# Fitting a minibinder to the loops of an IclR regulator

A site made mostly of loops poses an awkward chemical problem: exposed backbone groups and acidic side chains lie among hydrophobic ones, and a binder must cover the greasy parts without stranding the polar ones. The target here was an IclR-family transcriptional regulator from Actinomycetes, and the binder had 73 residues. All structures and outcomes came from computational prediction and assessment of the interface, not from measurement.

Target sequence: MPSAGPASSDSPVSGGDFPRPASGGQAPSGDGAAPRRLLRLIDALCSAQAPVPLAALAASAGLSKPTAHRLLRVLTGEGWAVAHEGGNYSIGPAVRALGAAITGSGSRDSIERVIVELQKEVRQTVHVGVRSGDRIIYTHKVEGDQPFAMASRVGMYQPLHSTAIGKCILSGLDAGALDALVGRAGLGRRTDATITTRAALDEELARVREGGFALDEEENEANVRCIAVPLHTTGRQVAGAVSISTVTFVVAREEVLALRGALTRTAHRLEPLFGS

Starting binder: EEFVELPQPGSSLRIRPQASSLDFLERYVDSLERKSPPEAARRFARIRRALREARREGHSPEVLDRLQRVIAR

Below, residues numbered above 140 are the target's, and the rest are the binder's. The starting design, which was the initial running best, met the target with a long N-terminal loop and its first helix.

## The helix and loop against the target

The first design carried A19P/R27L. Ala19, in the binder's loop, had no steady target contact, while Arg27, on the helix, packed against Val250. The pair was predicted to improve binding and became the running best. Pro19 also lacked a steady contact, and Leu27 only grazed Phe249 and Val250. Proline may have stiffened the loop, or leucine may have suited its nonpolar surroundings, but their effects could not be separated.

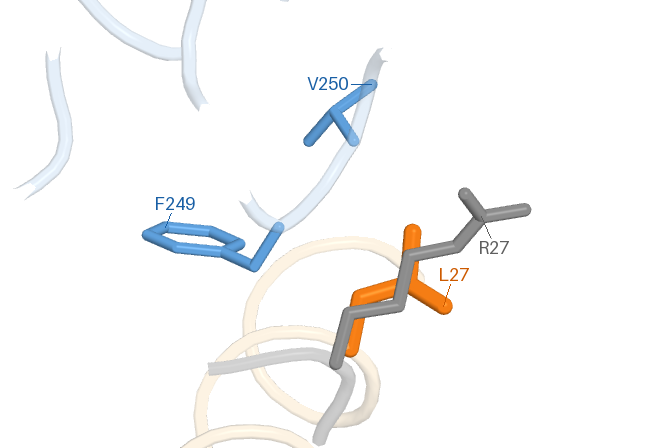
R27L beside target Phe249 and Val250, with the old side chain gray, the new one orange and target residues blue. Only one of the repeated predictions is pictured each time, with dashes for its possible hydrogen bonds; some don't hold up in repeat predictions, and the text doesn't count them.

R14K replaced a loop arginine that formed a backbone-to-backbone hydrogen bond with Ala149. Predicted binding was essentially unchanged, so Arg14 stayed. Lysine made the same bond, as might be expected of a contact that needs no side-chain atoms.

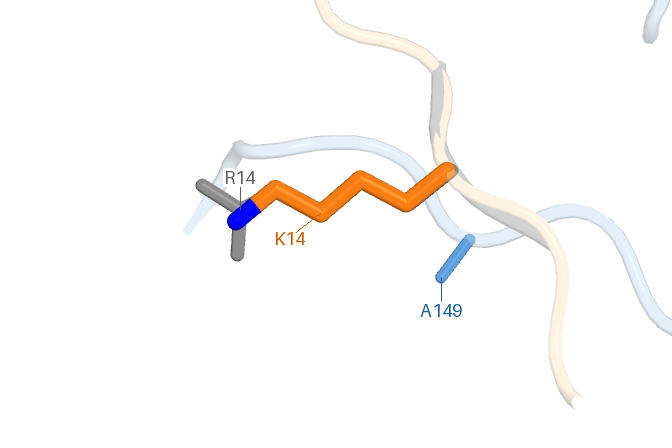
R14K beside target Ala149.

In Y28Q/P37G, helical Tyr28 had rested on Phe249, and Pro37 had made no steady target contact. These replacements were predicted to impair binding severely, and the model could not place the binder with confidence. Losing an aromatic partner for Phe249 was a plausible cause, though glycine could also have loosened the fold.

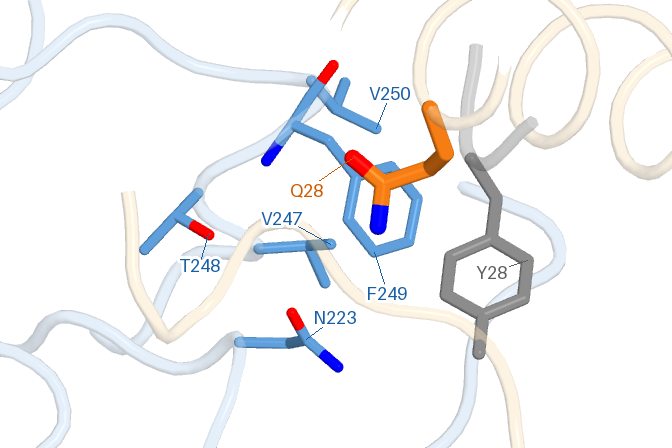
Y28Q laid onto the earlier pose, near target Asn223, Val247, Phe249 and Val250.

I15R/Y28V/S31D altered three contacting residues: Ile15 lay against Pro147 and Phe148, and both Tyr28 and Ser31 against Phe249. The combination was predicted to impair binding greatly. No reliable complex emerged. Two new charges and a smaller side chain had arrived together at nonpolar surfaces, so no single replacement could be blamed.

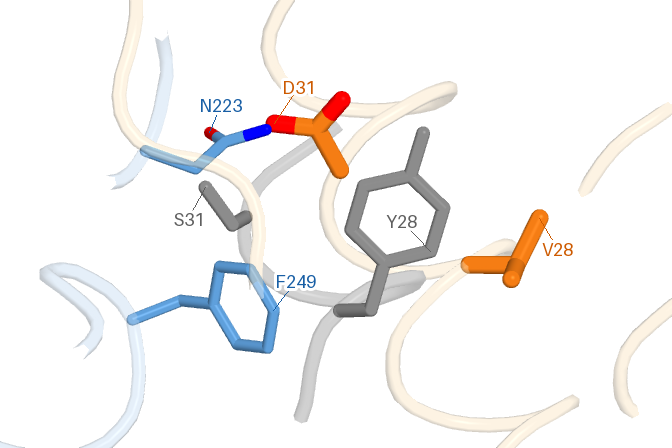
Y28V/S31D laid onto the earlier pose, near target Asn223 and Phe249.

L25Q/K35S changed two helix residues at the margin, where Leu25 brushed Phe148 and Lys35 brushed Asn223. A large impairment of binding was predicted, and the binder's position was uncertain. Such faint contacts hardly explained this; Leu25 may have supported the binder's own fold.

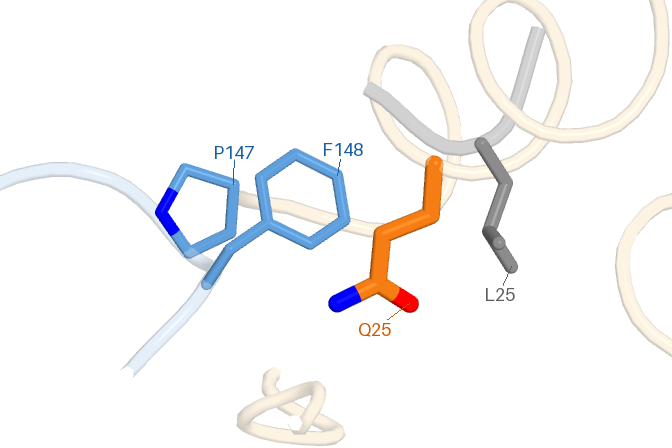
L25Q near target Pro147 and Phe148.

## The rim of the interface

Before Q8T/Q18H/S31D, Gln8 hydrogen-bonded to Asn223, Gln18 packed on Pro147 and Ser31 lay against Phe249. This design was predicted to improve binding, and all three replacements entered the running best. Each new residue kept its predecessor's contact, leaving the gain unexplained. Asp31 was evidently tolerable, which shifted suspicion for the I15R/Y28V/S31D result toward its other replacements.

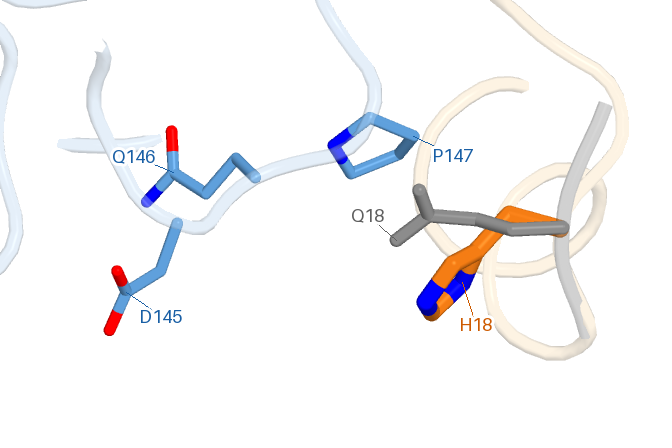
Q18H beside target Asp145, Gln146 and Pro147.

S21A removed a hydroxyl from a helix residue that barely reached Pro147. It was predicted to improve binding and was carried forward. Ala21 was just as peripheral, but His18 now met Gln146, Ser20 met Pro147 and Phe24 met Val247, while Leu6, Ser11 and Ile15 each lost a contact. Alanine favors helices and may have helped seat this segment.

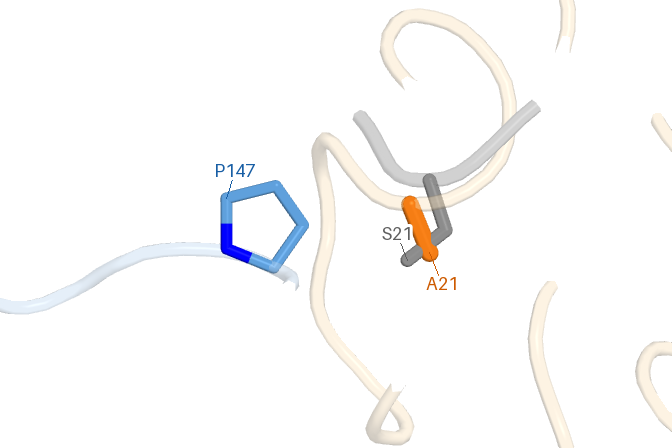
S21A near target Pro147.

P9R/L27Y enlarged two lightly engaged residues, Pro9 beside Ala222 and Leu27 beside Phe249 and Val250. The prediction was that binding would be strongly impaired. Arg9 still only skimmed Ala222. Tyr27 packed on Val250, but the three contacts gained with Ala21 disappeared. A bulky ring may have displaced the helix, or the loop may have missed proline's rigidity.

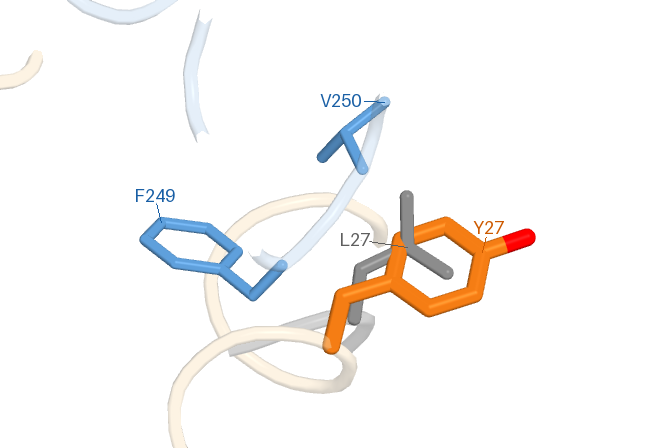
L27Y beside target Phe249 and Val250.

## The helix face over Phe249

Y28Q was next made alone, replacing the tyrosine that lay on Phe249. It was predicted to impair binding sharply. Gln28 still reached Phe249, but the same three contacts of His18, Ser20 and Phe24 were lost. A flexible amide probably could not brace the helix as tyrosine's broad ring had.

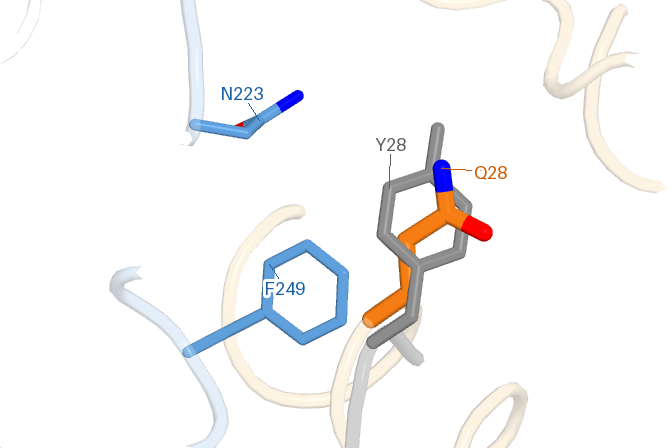
Y28Q near target Asn223 and Phe249.

Y28F/D31S removed the tyrosine's hydroxyl and restored serine at position 31; both old residues touched Phe249. Binding was predicted to be heavily impaired, with no trustworthy arrangement of the two proteins. Because earlier running bests had contained Ser31, the hydroxyl may have mattered as well as the ring. This pair did not isolate it, however, and no hydrogen bond from Tyr28 to the target was seen.

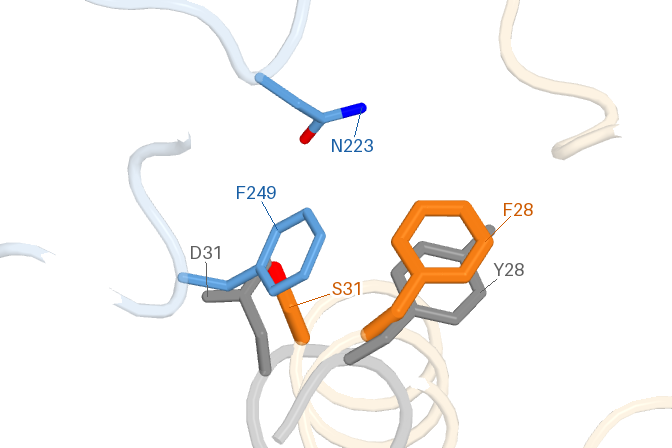
Y28F/D31S near target Asn223 and Phe249.

## The binder's N-terminal loop

In F3T/A40D, Phe3 had packed on Ala149, whereas Ala40 had no steady target contact. Together the replacements were predicted to improve binding, giving a new running best. Neither new residue held a steady contact, but Arg16 gained packing on Phe148 and Ala149 and a hydrogen bond to the Phe148 backbone. Removing the ring may have made room for arginine, although Asp40 could have contributed indirectly.

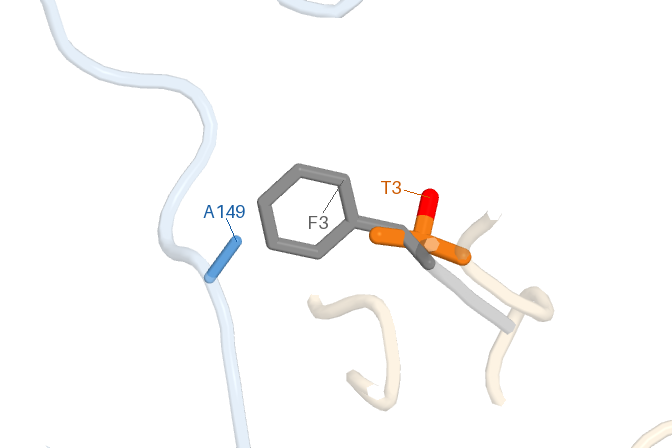
F3T near target Ala149.

T8Q restored the starting residue where Thr8 by then only grazed Ala222 and Asn223. The reversal was predicted to impair binding substantially. Gln8 hydrogen-bonded to Asn223, yet Leu6 left Phe249 and Arg16 lost its hold on Phe148. Compact, branched threonine may have shaped the loop in a way that outweighed an extra hydrogen bond.

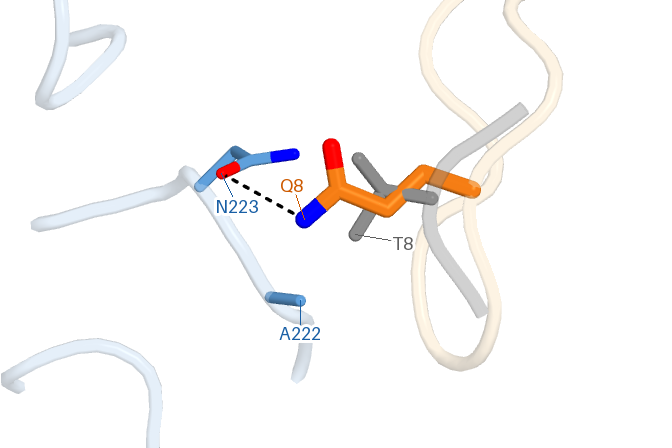
T8Q beside target Ala222 and Asn223.

## The target segment from Glu143 to Ala149

R16Q replaced a richly connected residue. Arg16 formed a salt bridge with Glu143, hydrogen-bonded to the backbones of Gln146 and Phe148, paired backbone to backbone with Pro147, and packed along Pro147, Phe148 and Ala149. The replacement was predicted to impair binding greatly. Gln16 kept only the Pro147 contacts, and His18 lost a hydrogen bond to Asp145. Glutamine likely lacked the reach, charge and multiple donors needed to tie these groups together.

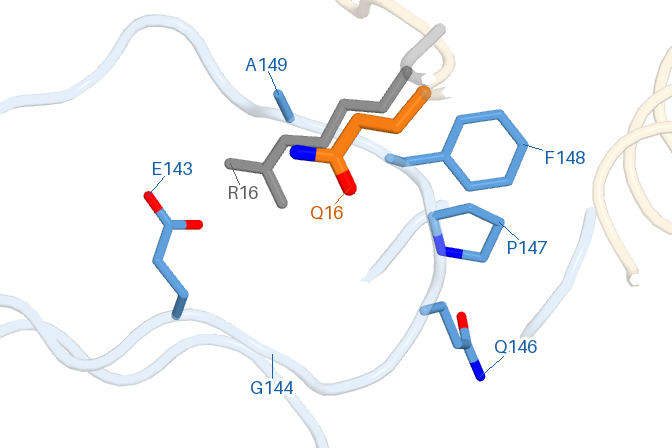
R16Q beside target Glu143 and the Gln146–Ala149 stretch.

I15F put a ring where Ile15 lightly touched Pro147 and Phe148. A large impairment of binding was predicted. Phe15 packed on Phe148, but Arg16 stopped doing so, and His18 lost its contacts with Asp145. The added bulk seemed to gain its contact at its neighbors' expense.

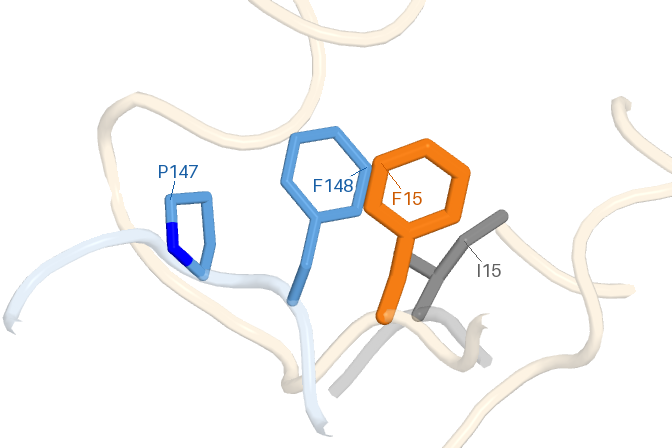
I15F beside target Pro147 and Phe148.

R14P/R16Y/D31Q changed the residues responsible for the Ala149 backbone bond, the network around Glu143 and a contact with Phe249, respectively. This design was predicted to impair binding severely and yielded no dependable pose. Proline has no backbone NH to donate and tyrosine no positive charge, so either could have disrupted the loop pairing; Gln31's part was unknown.

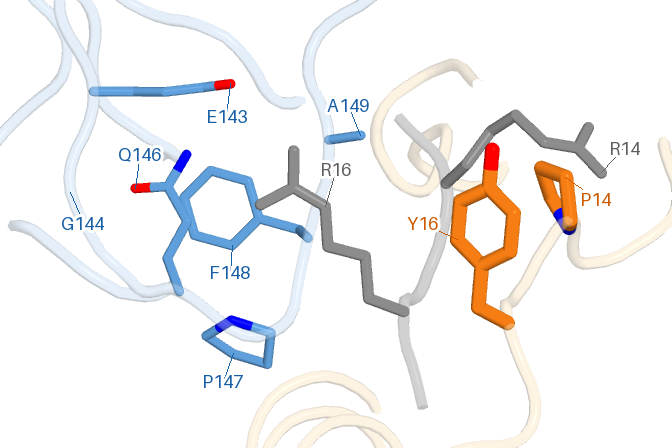
R14P/R16Y laid onto the earlier pose, near target Glu143 and the Gln146–Ala149 stretch.

R16E/F24I/L27Y altered Arg16 with its network, the lightly touching Leu27, and Phe24, which spanned Pro147, Phe148, Val247, Phe249 and Val250. Binding was predicted to be greatly impaired. Glu16 retained only the Pro147 contacts, Ile24 reached only Pro147 and Phe148, and Tyr27 packed on Phe249. Repulsion from Glu143 and poorer coverage of the hydrophobic patch were both plausible causes.

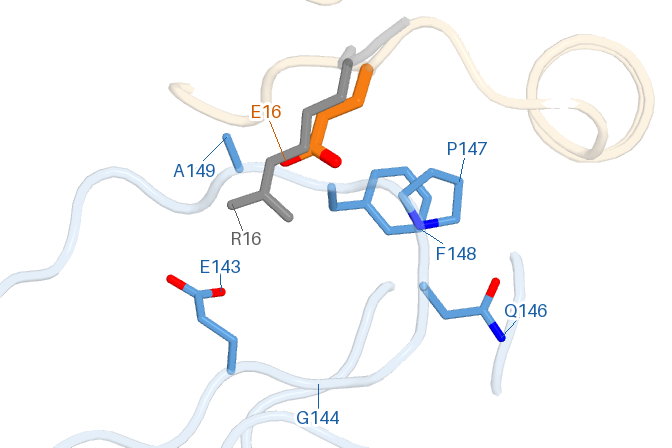
R16E beside target Glu143 and the Gln146–Ala149 stretch.

## The turn beside Glu221 and Ala222

G10A/S12F replaced Gly10, whose backbone bonded to that of Ala222, and Ser12, which hydrogen-bonded to Glu221 through both backbone and side chain. The pair was predicted to impair binding strongly. Ala10 merely brushed Glu221. Phe12 packed on Met150, Ala151, Ser152, Glu221 and Val224 and made a backbone bond with Ala151, but the original hydrogen bonds were gone and Leu13 left Val224. The new packing apparently could not replace a turn fitted to the target's polar groups.

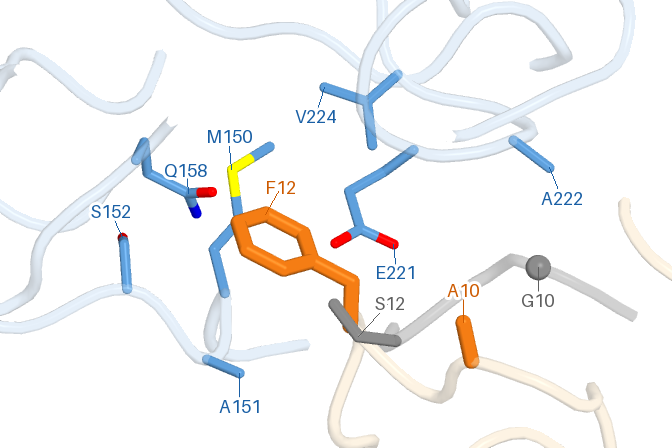
G10A/S12F near target Met150, Ala151, Ser152, Glu221, Ala222 and Val224.

## What the site asks of a binder

The overall best was the design that introduced F3T/A40D, carrying F3T/Q8T/Q18H/A19P/S21A/R27L/S31D/A40D in all. Its interface was modelled confidently, and it was predicted to improve binding greatly over the start.

Final binder: EETVELPTPGSSLRIRPHPSALDFLELYVDDLERKSPPEDARRFARIRRALREARREGHSPEVLDRLQRVIAR

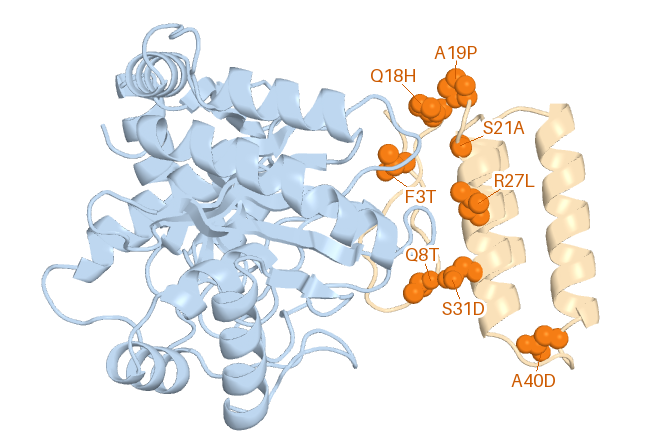
The final complex, with the target pale blue, the binder pale orange and side chains that differ from the start as orange spheres.

The predictions favored a binder loop that matched the target's polar groups: Gly10 and Ser12 at Ala222 and Glu221, a backbone bond from arginine or lysine 14 to Ala149, and Arg16 reaching Glu143 and the nearby backbone, with His18 beside Asp145. Hydrophobic coverage came from Leu13 on Met150, Val224 and Val247, Phe24 across the central patch, and Leu6 and Tyr28 on Phe249, although Leu6 and Leu13 were never varied.

Single replacements gave the firmest guidance, favoring arginine at 16, tyrosine at 28, threonine at 8, isoleucine at 15 and alanine at 21. The predictions argued against giving up Arg16's charge and reach or Tyr28's hydroxyl-bearing ring, and against added bulk at 15 or, less certainly, at 12 and 27, where new contacts came with the loss of established ones.